A nanobody against an HPr family protein

An arginine near the start of a helix marks this site on the target, an HPr family phosphocarrier protein from Oceanidesulfovibrio. Nearby lies a largely hydrophobic helical patch. All structures and effects on binding described here are a model's predictions, not measurements.

Target: MAERKDTMENAENGDVLTARTEVRVMNEQGLHARPAAKLAQEAQKYGCEVYLVAGDERVDAKSVVDILTLAAAHGTDLVLETQGEGASEAADRLALFFRNRFEDTV

Starting nanobody: EVQLVESGGGLVQAGGSLRLFCAASGFTIDFAYQAWLRQAPGKRREWVALIRGDGSTEYADSVKDRFTISRDNAKNTVSLQMNSLKPEDTAIYFCARFSWDSPGLWGQGTQVTVSS

A model of the two together, with the target as the first chain:
């Protein structure tokens, strides 16, 4: 059951489905190599495009090194942006992954 | 405190070569990645080359076969050999060190300008 936060249907003419959600880096040491690797691995499970946005920086969330270029510290707010088929589900699952500090959800 | 300092940047004609160096002052070298990144005017910062703790390397498609990242553990340095330079390689080049369990370190950057 989709919740109210889903905006997948904002394009009705065959345009790419897009979802955006705010996420926050909860890791005390920031989005360093270990959490970045886990995030990229999780994002790679989805066929849609996945991006992280920090101010003027927009990076491919399926690439560990791209994620690391953000240099996101603890408490940094980011926008998780997904585009394509399954974008809303991907955004929801990845946002949960952020809240769980990049631990697997079982 | 650990600092990273880049050097070796400058002005070069297209087709030329430059070698960048990244020196680290006093530290342990337990990294996930050591990398070179660049930021061209009006563009977002992008990585171009990385070297992992096991010595394996990876390159962005735009620089593959032209750039080579190397590490000298005795000198605690990482270098980037840049050959067949193109005007689109013009950027500020940063070295970075990404640790598994602590924040990454970044240098101040060194300018590379490739003229046609």
């Amino acid at each position: 059951m989709a919740e109210r936060k889903d905006t997948m249907e904002n394009a009705e003419n065959g345009d790419v489905l897009t979802a955006r959600t705010e996420v926050r880096v909860m890791n005390e040491q920031g989005l360093h190599a270990r959490p970045a690797a886990k995030l990229a691995q999780e994002a790679q499970k989805y066929g849609c495009e996945v991006y992280l946005v920090a101010g003027d920086e927009r990076v491919d969330a399926k690439s560990v090194v791209d994620i690391l270029t953000l240099a996101a510290a603890h408490g940094t707010d980011l926008v998780l942006e997904t585009q394509g088929e399954g974008a809303s589900e991907a955004a929801d699952r990845l946002a949960l992954f952020f809240r769980n500090r990049f631990e697997d959800t079982v | 405190e650990v600092q990273l300092v880049e050097s070796g940047g400058g002005l070069v004609q297209a087709g030329g070569s430059l070698r960048l160096f990244c020196a680290a002052s006093g530290f342990t070298i337990d990294f996930a990645y050591q990398a070179w990144l660049r930021q061209a005017p009006g563009k977002r910062r992008e990585w171009v080359a990385l070297i992992r703790g096991d010595g394996s390397t990876e390159y962005a498609d735009s620089v593959k076969d032209r750039f080579t990242i190397s590490r000298d553990n005795a000198k605690n340095t990482v270098s980037l050999q840049m050959n067949s330079l193109k005007p689109e390689d013009t950027a500020i080049y940063f070295c970075a060190r990404f640790s598994w369990d602590s924040p990454g370190l970044w240098g101040q950057g060194t300018q590379v300008t490739v003229s046609s």

Numbering is sequential along each chain, with no antibody scheme. Target residues are always labelled as such, and all others are the binder's.

At the start, the CDR3 loop follows target Q29 and H32 to R34. Y33, L37, W47, L50, F98 and W106 meet the patch, which includes target V64, V65, L68 and T69. Each trial alters the running best, initially this design, and is compared with it.

Q: What does D101->E/P103->Q do in CDR3?

A: The design is predicted to bind better and becomes the running best. E101 keeps the salt bridge to target R34 and, being longer, also lies against it. P103 rested on target Q29, whereas Q103 makes a backbone hydrogen bond with it. W47 also reaches target T69. Either change could be responsible.

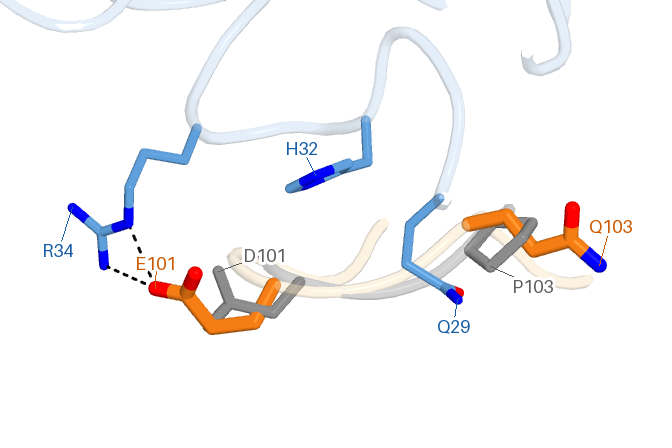
D101->E/P103->Q beside target Q29, H32 and R34, with old side chains gray, new ones orange and target residues blue. Only one of the repeated predictions is pictured each time, with dashes for its possible hydrogen bonds; the text goes by what most predictions agree on, which may be fewer bonds.

Q: How does Y33->L/S102->Q fare?

A: It comes out behind in the prediction. In CDR1, Y33 covered target V64 and L68, but L33 finds no lasting contact. S102 sat against target Q29, which Q102 only grazes. E101 loses its packing against target R34, and new contacts from R45 and W100 apparently do not compensate.

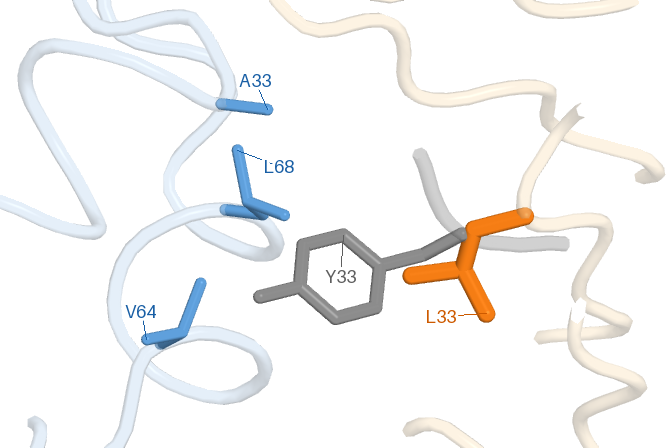
Y33->L with target A33, V64 and L68.

Q: What about A32->L/S102->V?

A: By the model, this pair is less likely to bind. In CDR1, L32 merely brushes target A33, as alanine did. V102 loosens the contact with target Q29, and Y33 leaves target V64. The added hydrophobic bulk seems to find little to cover, although R45 and W100 again gain contacts.

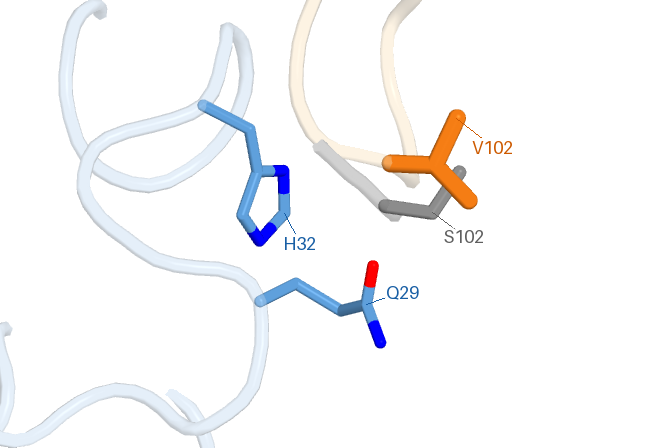
S102->V with target Q29 and H32.

Q: And polar residues at those positions, A32->T/S102->N?

A: The design is predicted to bind far worse. The model cannot place it reliably, so there are no new contacts to read. The old ones, with target A33 and Q29, are modest and do not explain so large a drop.

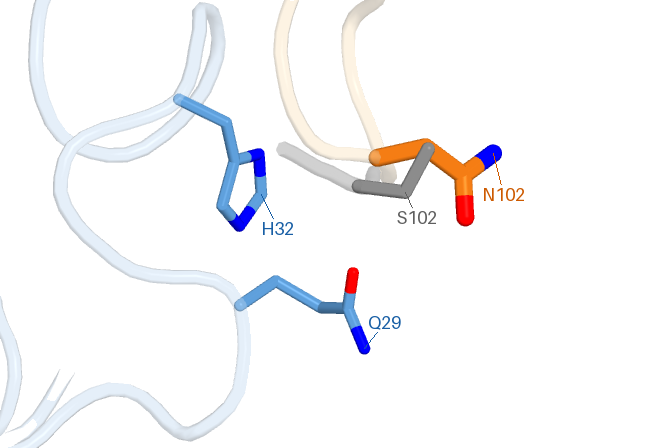
S102->N with target Q29 and H32.

Q: What follows from L50->Q/F98->L?

A: This variant falls far behind in the prediction, with no dependable placement. L50 in CDR2 lay against target V65, and F98 in CDR3 against target L68. A polar amide and a smaller side chain probably cover this hydrophobic surface poorly.

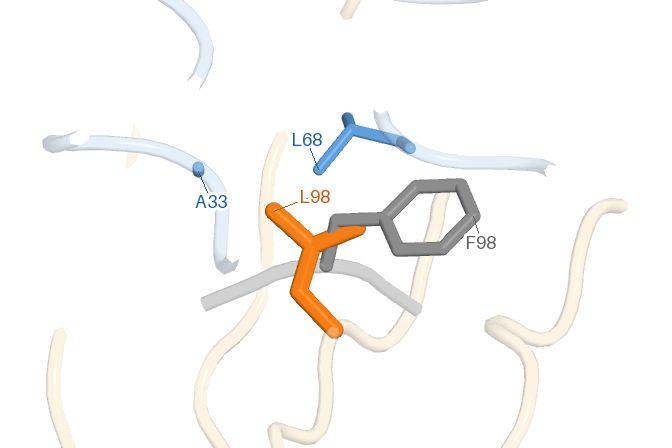
F98->L with target A33 and L68.

Q: How does A32->V/F98->I compare?

A: It is much less likely to bind, by the model, and its position on the target is uncertain. A32 hardly reached target A33, so losing the F98 ring against target L68 is the likelier cause, though valine may contribute.

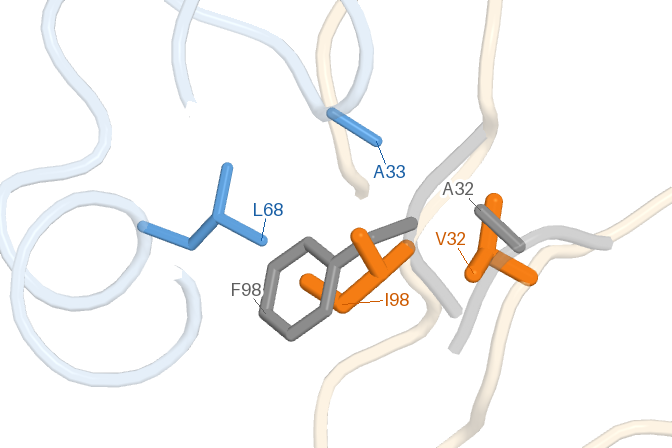
A32->V/F98->I with target A33 and L68.

Q: What happens with E101->Y/Q103->P?

A: Predicted binding is far worse. Y101 still leans on target R34 but has no charge for a salt bridge. Proline touches target Q29 without the hydrogen bond that Q103 made. W47 also loses target T69, and W106 loses target A71, suggesting that the effect spreads beyond the loop.

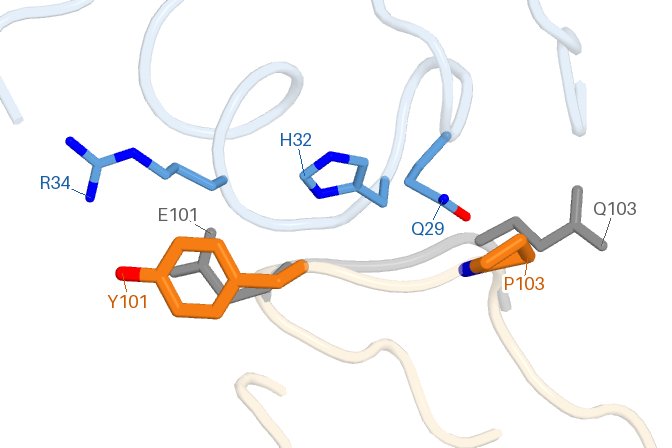
E101->Y/Q103->P with target Q29, H32 and R34.

Q: What does the model make of L50->I/F98->L?

A: The pair comes out far behind, and no trustworthy complex emerges. Unlike the earlier glutamine, isoleucine keeps position 50 hydrophobic for target V65. Suspicion therefore falls on the shared loss of the F98 ring at target L68, though neither trial isolates it.

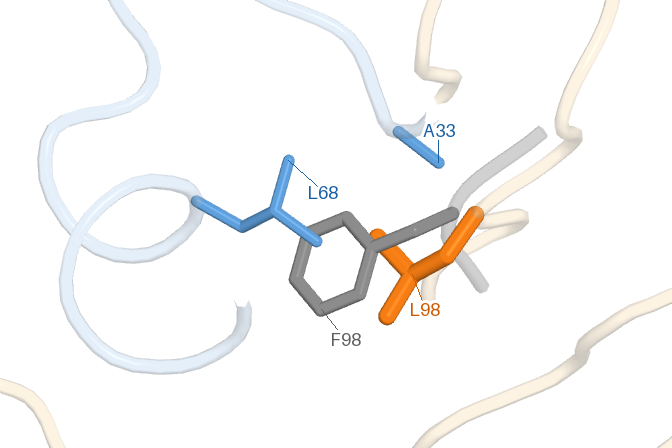
F98->L with target A33 and L68.

Q: Where does I29->S/S102->G lead?

A: It leads to a design predicted to bind worse. Position 29 in CDR1 has no lasting target contact before or after. G102 only skims target Q29 and H32, and Q103 loses its hydrogen bond to target Q29. Glycine may leave the loop too flexible.

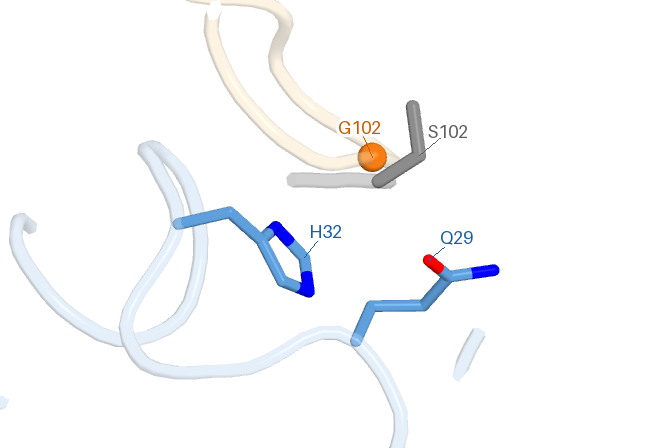
S102->G with target Q29 and H32.

Q: What is the effect of S102->L/Q103->V?

A: The model rates this design less likely to bind. L102 keeps serine's contact with target Q29, but V103 gives up the hydrogen bond there and retains only a faint touch. W106 also loses target A71. Valine's branching may disturb the local backbone shape.

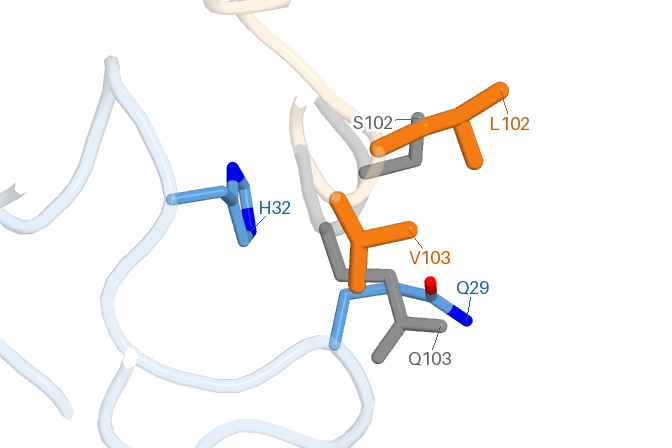
S102->L/Q103->V with target Q29 and H32.

Q: How about S99->G/E101->Y?

A: This comes out behind in the prediction. G99 preserves the main-chain hydrogen bond with target A33, which needs no side chain. Y101 again touches target R34 without a salt bridge, so the missing charge is the plausible cost.

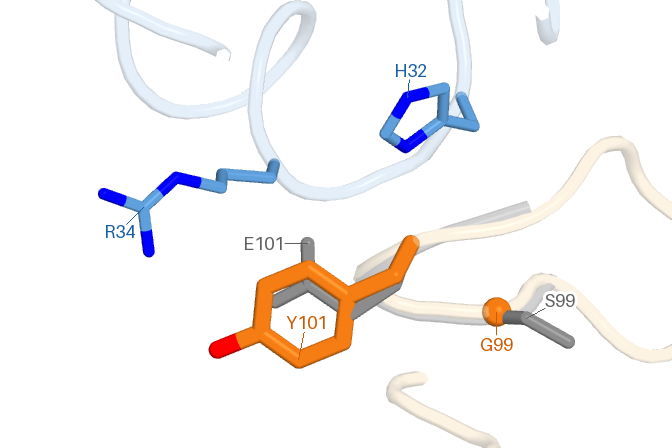
S99->G/E101->Y with target H32 and R34.

Q: What comes of S99->F/S102->T?

A: The design is predicted to bind better, and both changes are carried forward. F99 keeps the main-chain bond to target A33. T102 sits against target Q29 as serine did, retaining a hydroxyl. The contacts do not explain the gain or show which change supplies it.

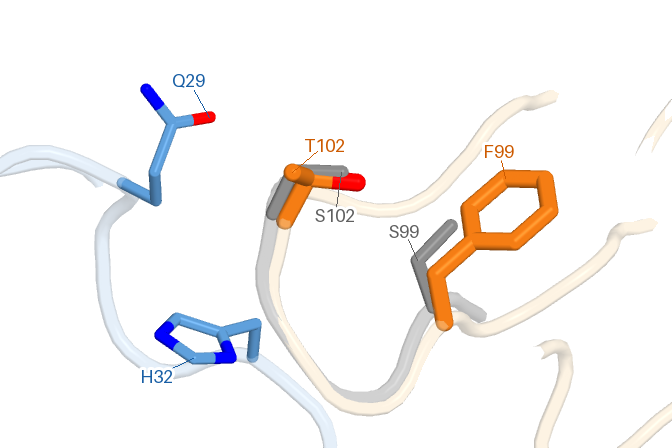
S99->F/S102->T with target Q29 and H32.

Q: How does I29->P/Y33->I fare in CDR1?

A: It comes out ahead in the prediction and becomes the running best. P29, like I29, makes no lasting target contact, and I33 only brushes target V64 and L68, which tyrosine covered. Contacts cannot account for the improvement. Proline might stiffen CDR1, but its effect cannot be separated from isoleucine's.

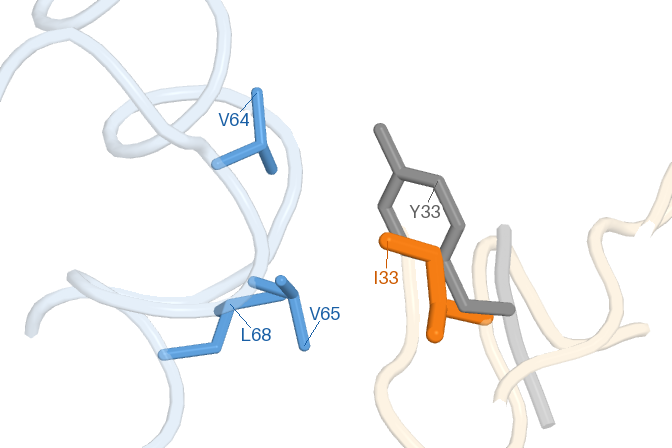
Y33->I with target V64, V65 and L68.

Q: What about I33->V/T102->V?

A: By the model, the result is less likely to bind. V33 trades slight contact with target V64 and L68 for slight contact with target V65. V102 lies against target Q29, which T102 only grazes in the running best. That closer fit does not explain the decline, though the lost hydroxyl or shorter residue 33 might.

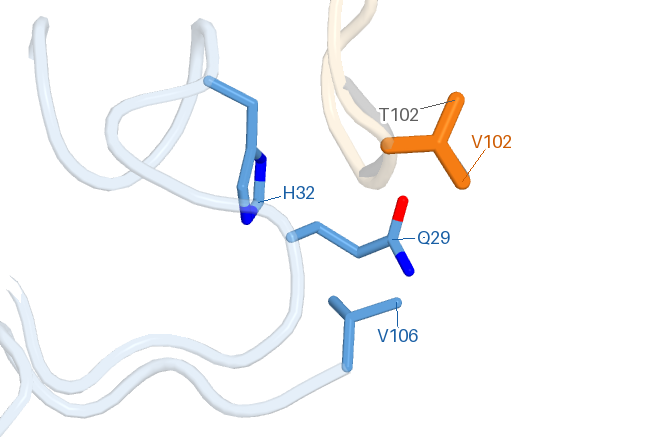
T102->V with target Q29, H32 and V106.

Q: What does L50->F/F98->Y do?

A: The variant is predicted to bind far worse. F50 still meets target V65, and Y98 still meets target L68. R44 and W47 gain contacts, while W106 loses target T69. The contacts give no clear cause, but extra bulk or a hydroxyl may fit the hydrophobic patch badly.

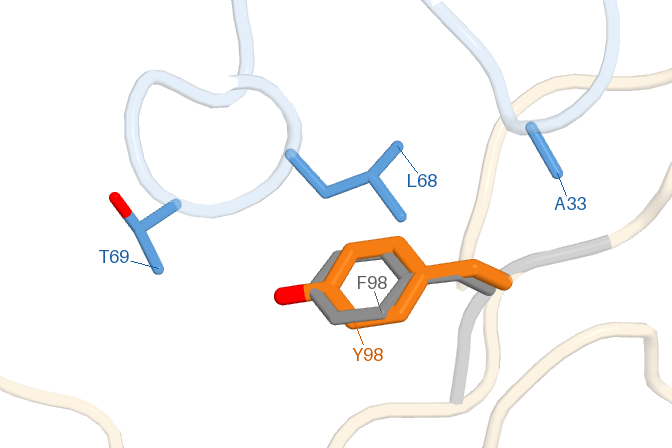
F98->Y with target A33, L68 and T69.

Q: And F98->P/E101->D?

A: It lands far behind in the prediction, without a reliable binding position. Proline removes the ring that met target L68 and constrains the backbone. Aspartate formed a salt bridge with target R34 in the starting design, so proline is the stronger suspect.

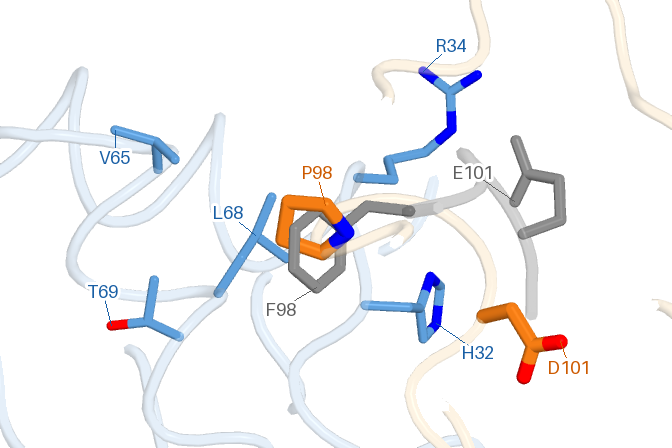
F98->P/E101->D, overlaid on the earlier design's pose, with target H32, R34, V65, L68 and T69.

Q: What happens with F99->V/W100->I?

A: The design is much less likely to bind, by the model, which finds no convincing arrangement. F99 bonded to target A33 through its main chain. W100 made backbone hydrogen bonds with target H32 and R34 and lay across target A33 and R34. Losing its broad ring, or adding consecutive beta-branched residues, may unseat this stretch.

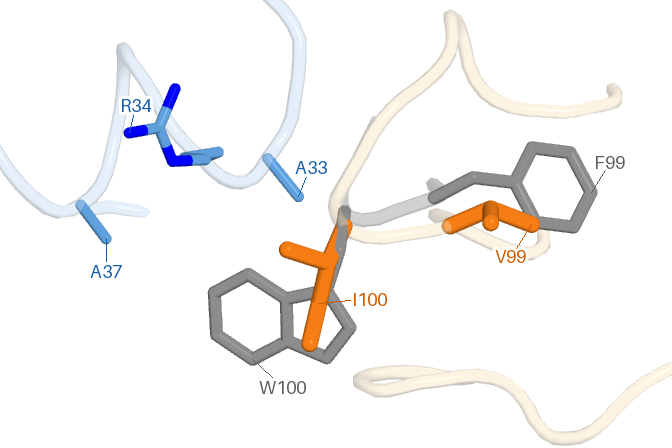
F99->V/W100->I with target A33, R34 and A37.

The overall best carries I29->P/Y33->I/S99->F/D101->E/S102->T/P103->Q. It is predicted to bind far better than the start, and its modelled interface is confident.

Final nanobody: EVQLVESGGGLVQAGGSLRLFCAASGFTPDFAIQAWLRQAPGKRREWVALIRGDGSTEYADSVKDRFTISRDNAKNTVSLQMNSLKPEDTAIYFCARFFWETQGLWGQGTQVTVSS

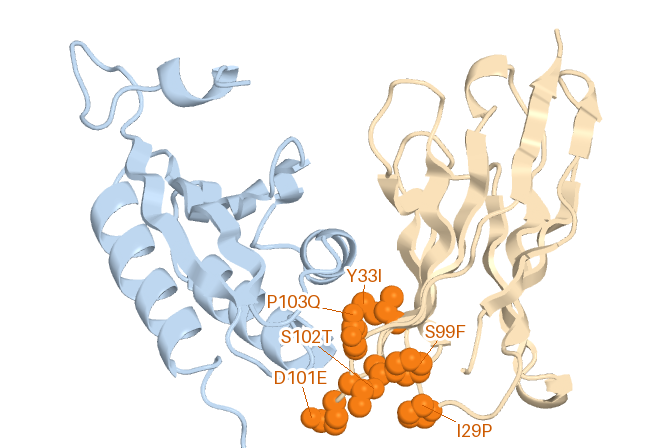
The final complex, with the target pale blue, the binder pale orange and side chains that differ from the start as orange spheres.

So what does this target want? Since the changes come in pairs, preferences at single positions are inferences. The predictions favor a CDR3 whose backbone at 99 and 100 bonds with target H32 to R34. They favor tryptophan at 100, an acidic residue at 101, preferably glutamate, for target R34, and glutamine at 103 by target Q29. Position 102 fares best with a small hydroxyl side chain. Position 99 accepts phenylalanine, and the P29/I33 pair is favored despite little direct contact.

On the helical patch, the predictions favor phenylalanine at 98 against target L68 and leucine at 50 against target V65. The untested framework residues complete the surface: W47 meets target V65 and hydrogen bonds to target D66, while L37 and W106 meet target T69.

Above all, avoid replacing F98, since every variant that does so falls far behind in the prediction. The model also disfavors the pairs that replace L50 or W100, enlarge A32, remove the charge at 101 or lose the hydrogen bond from 103.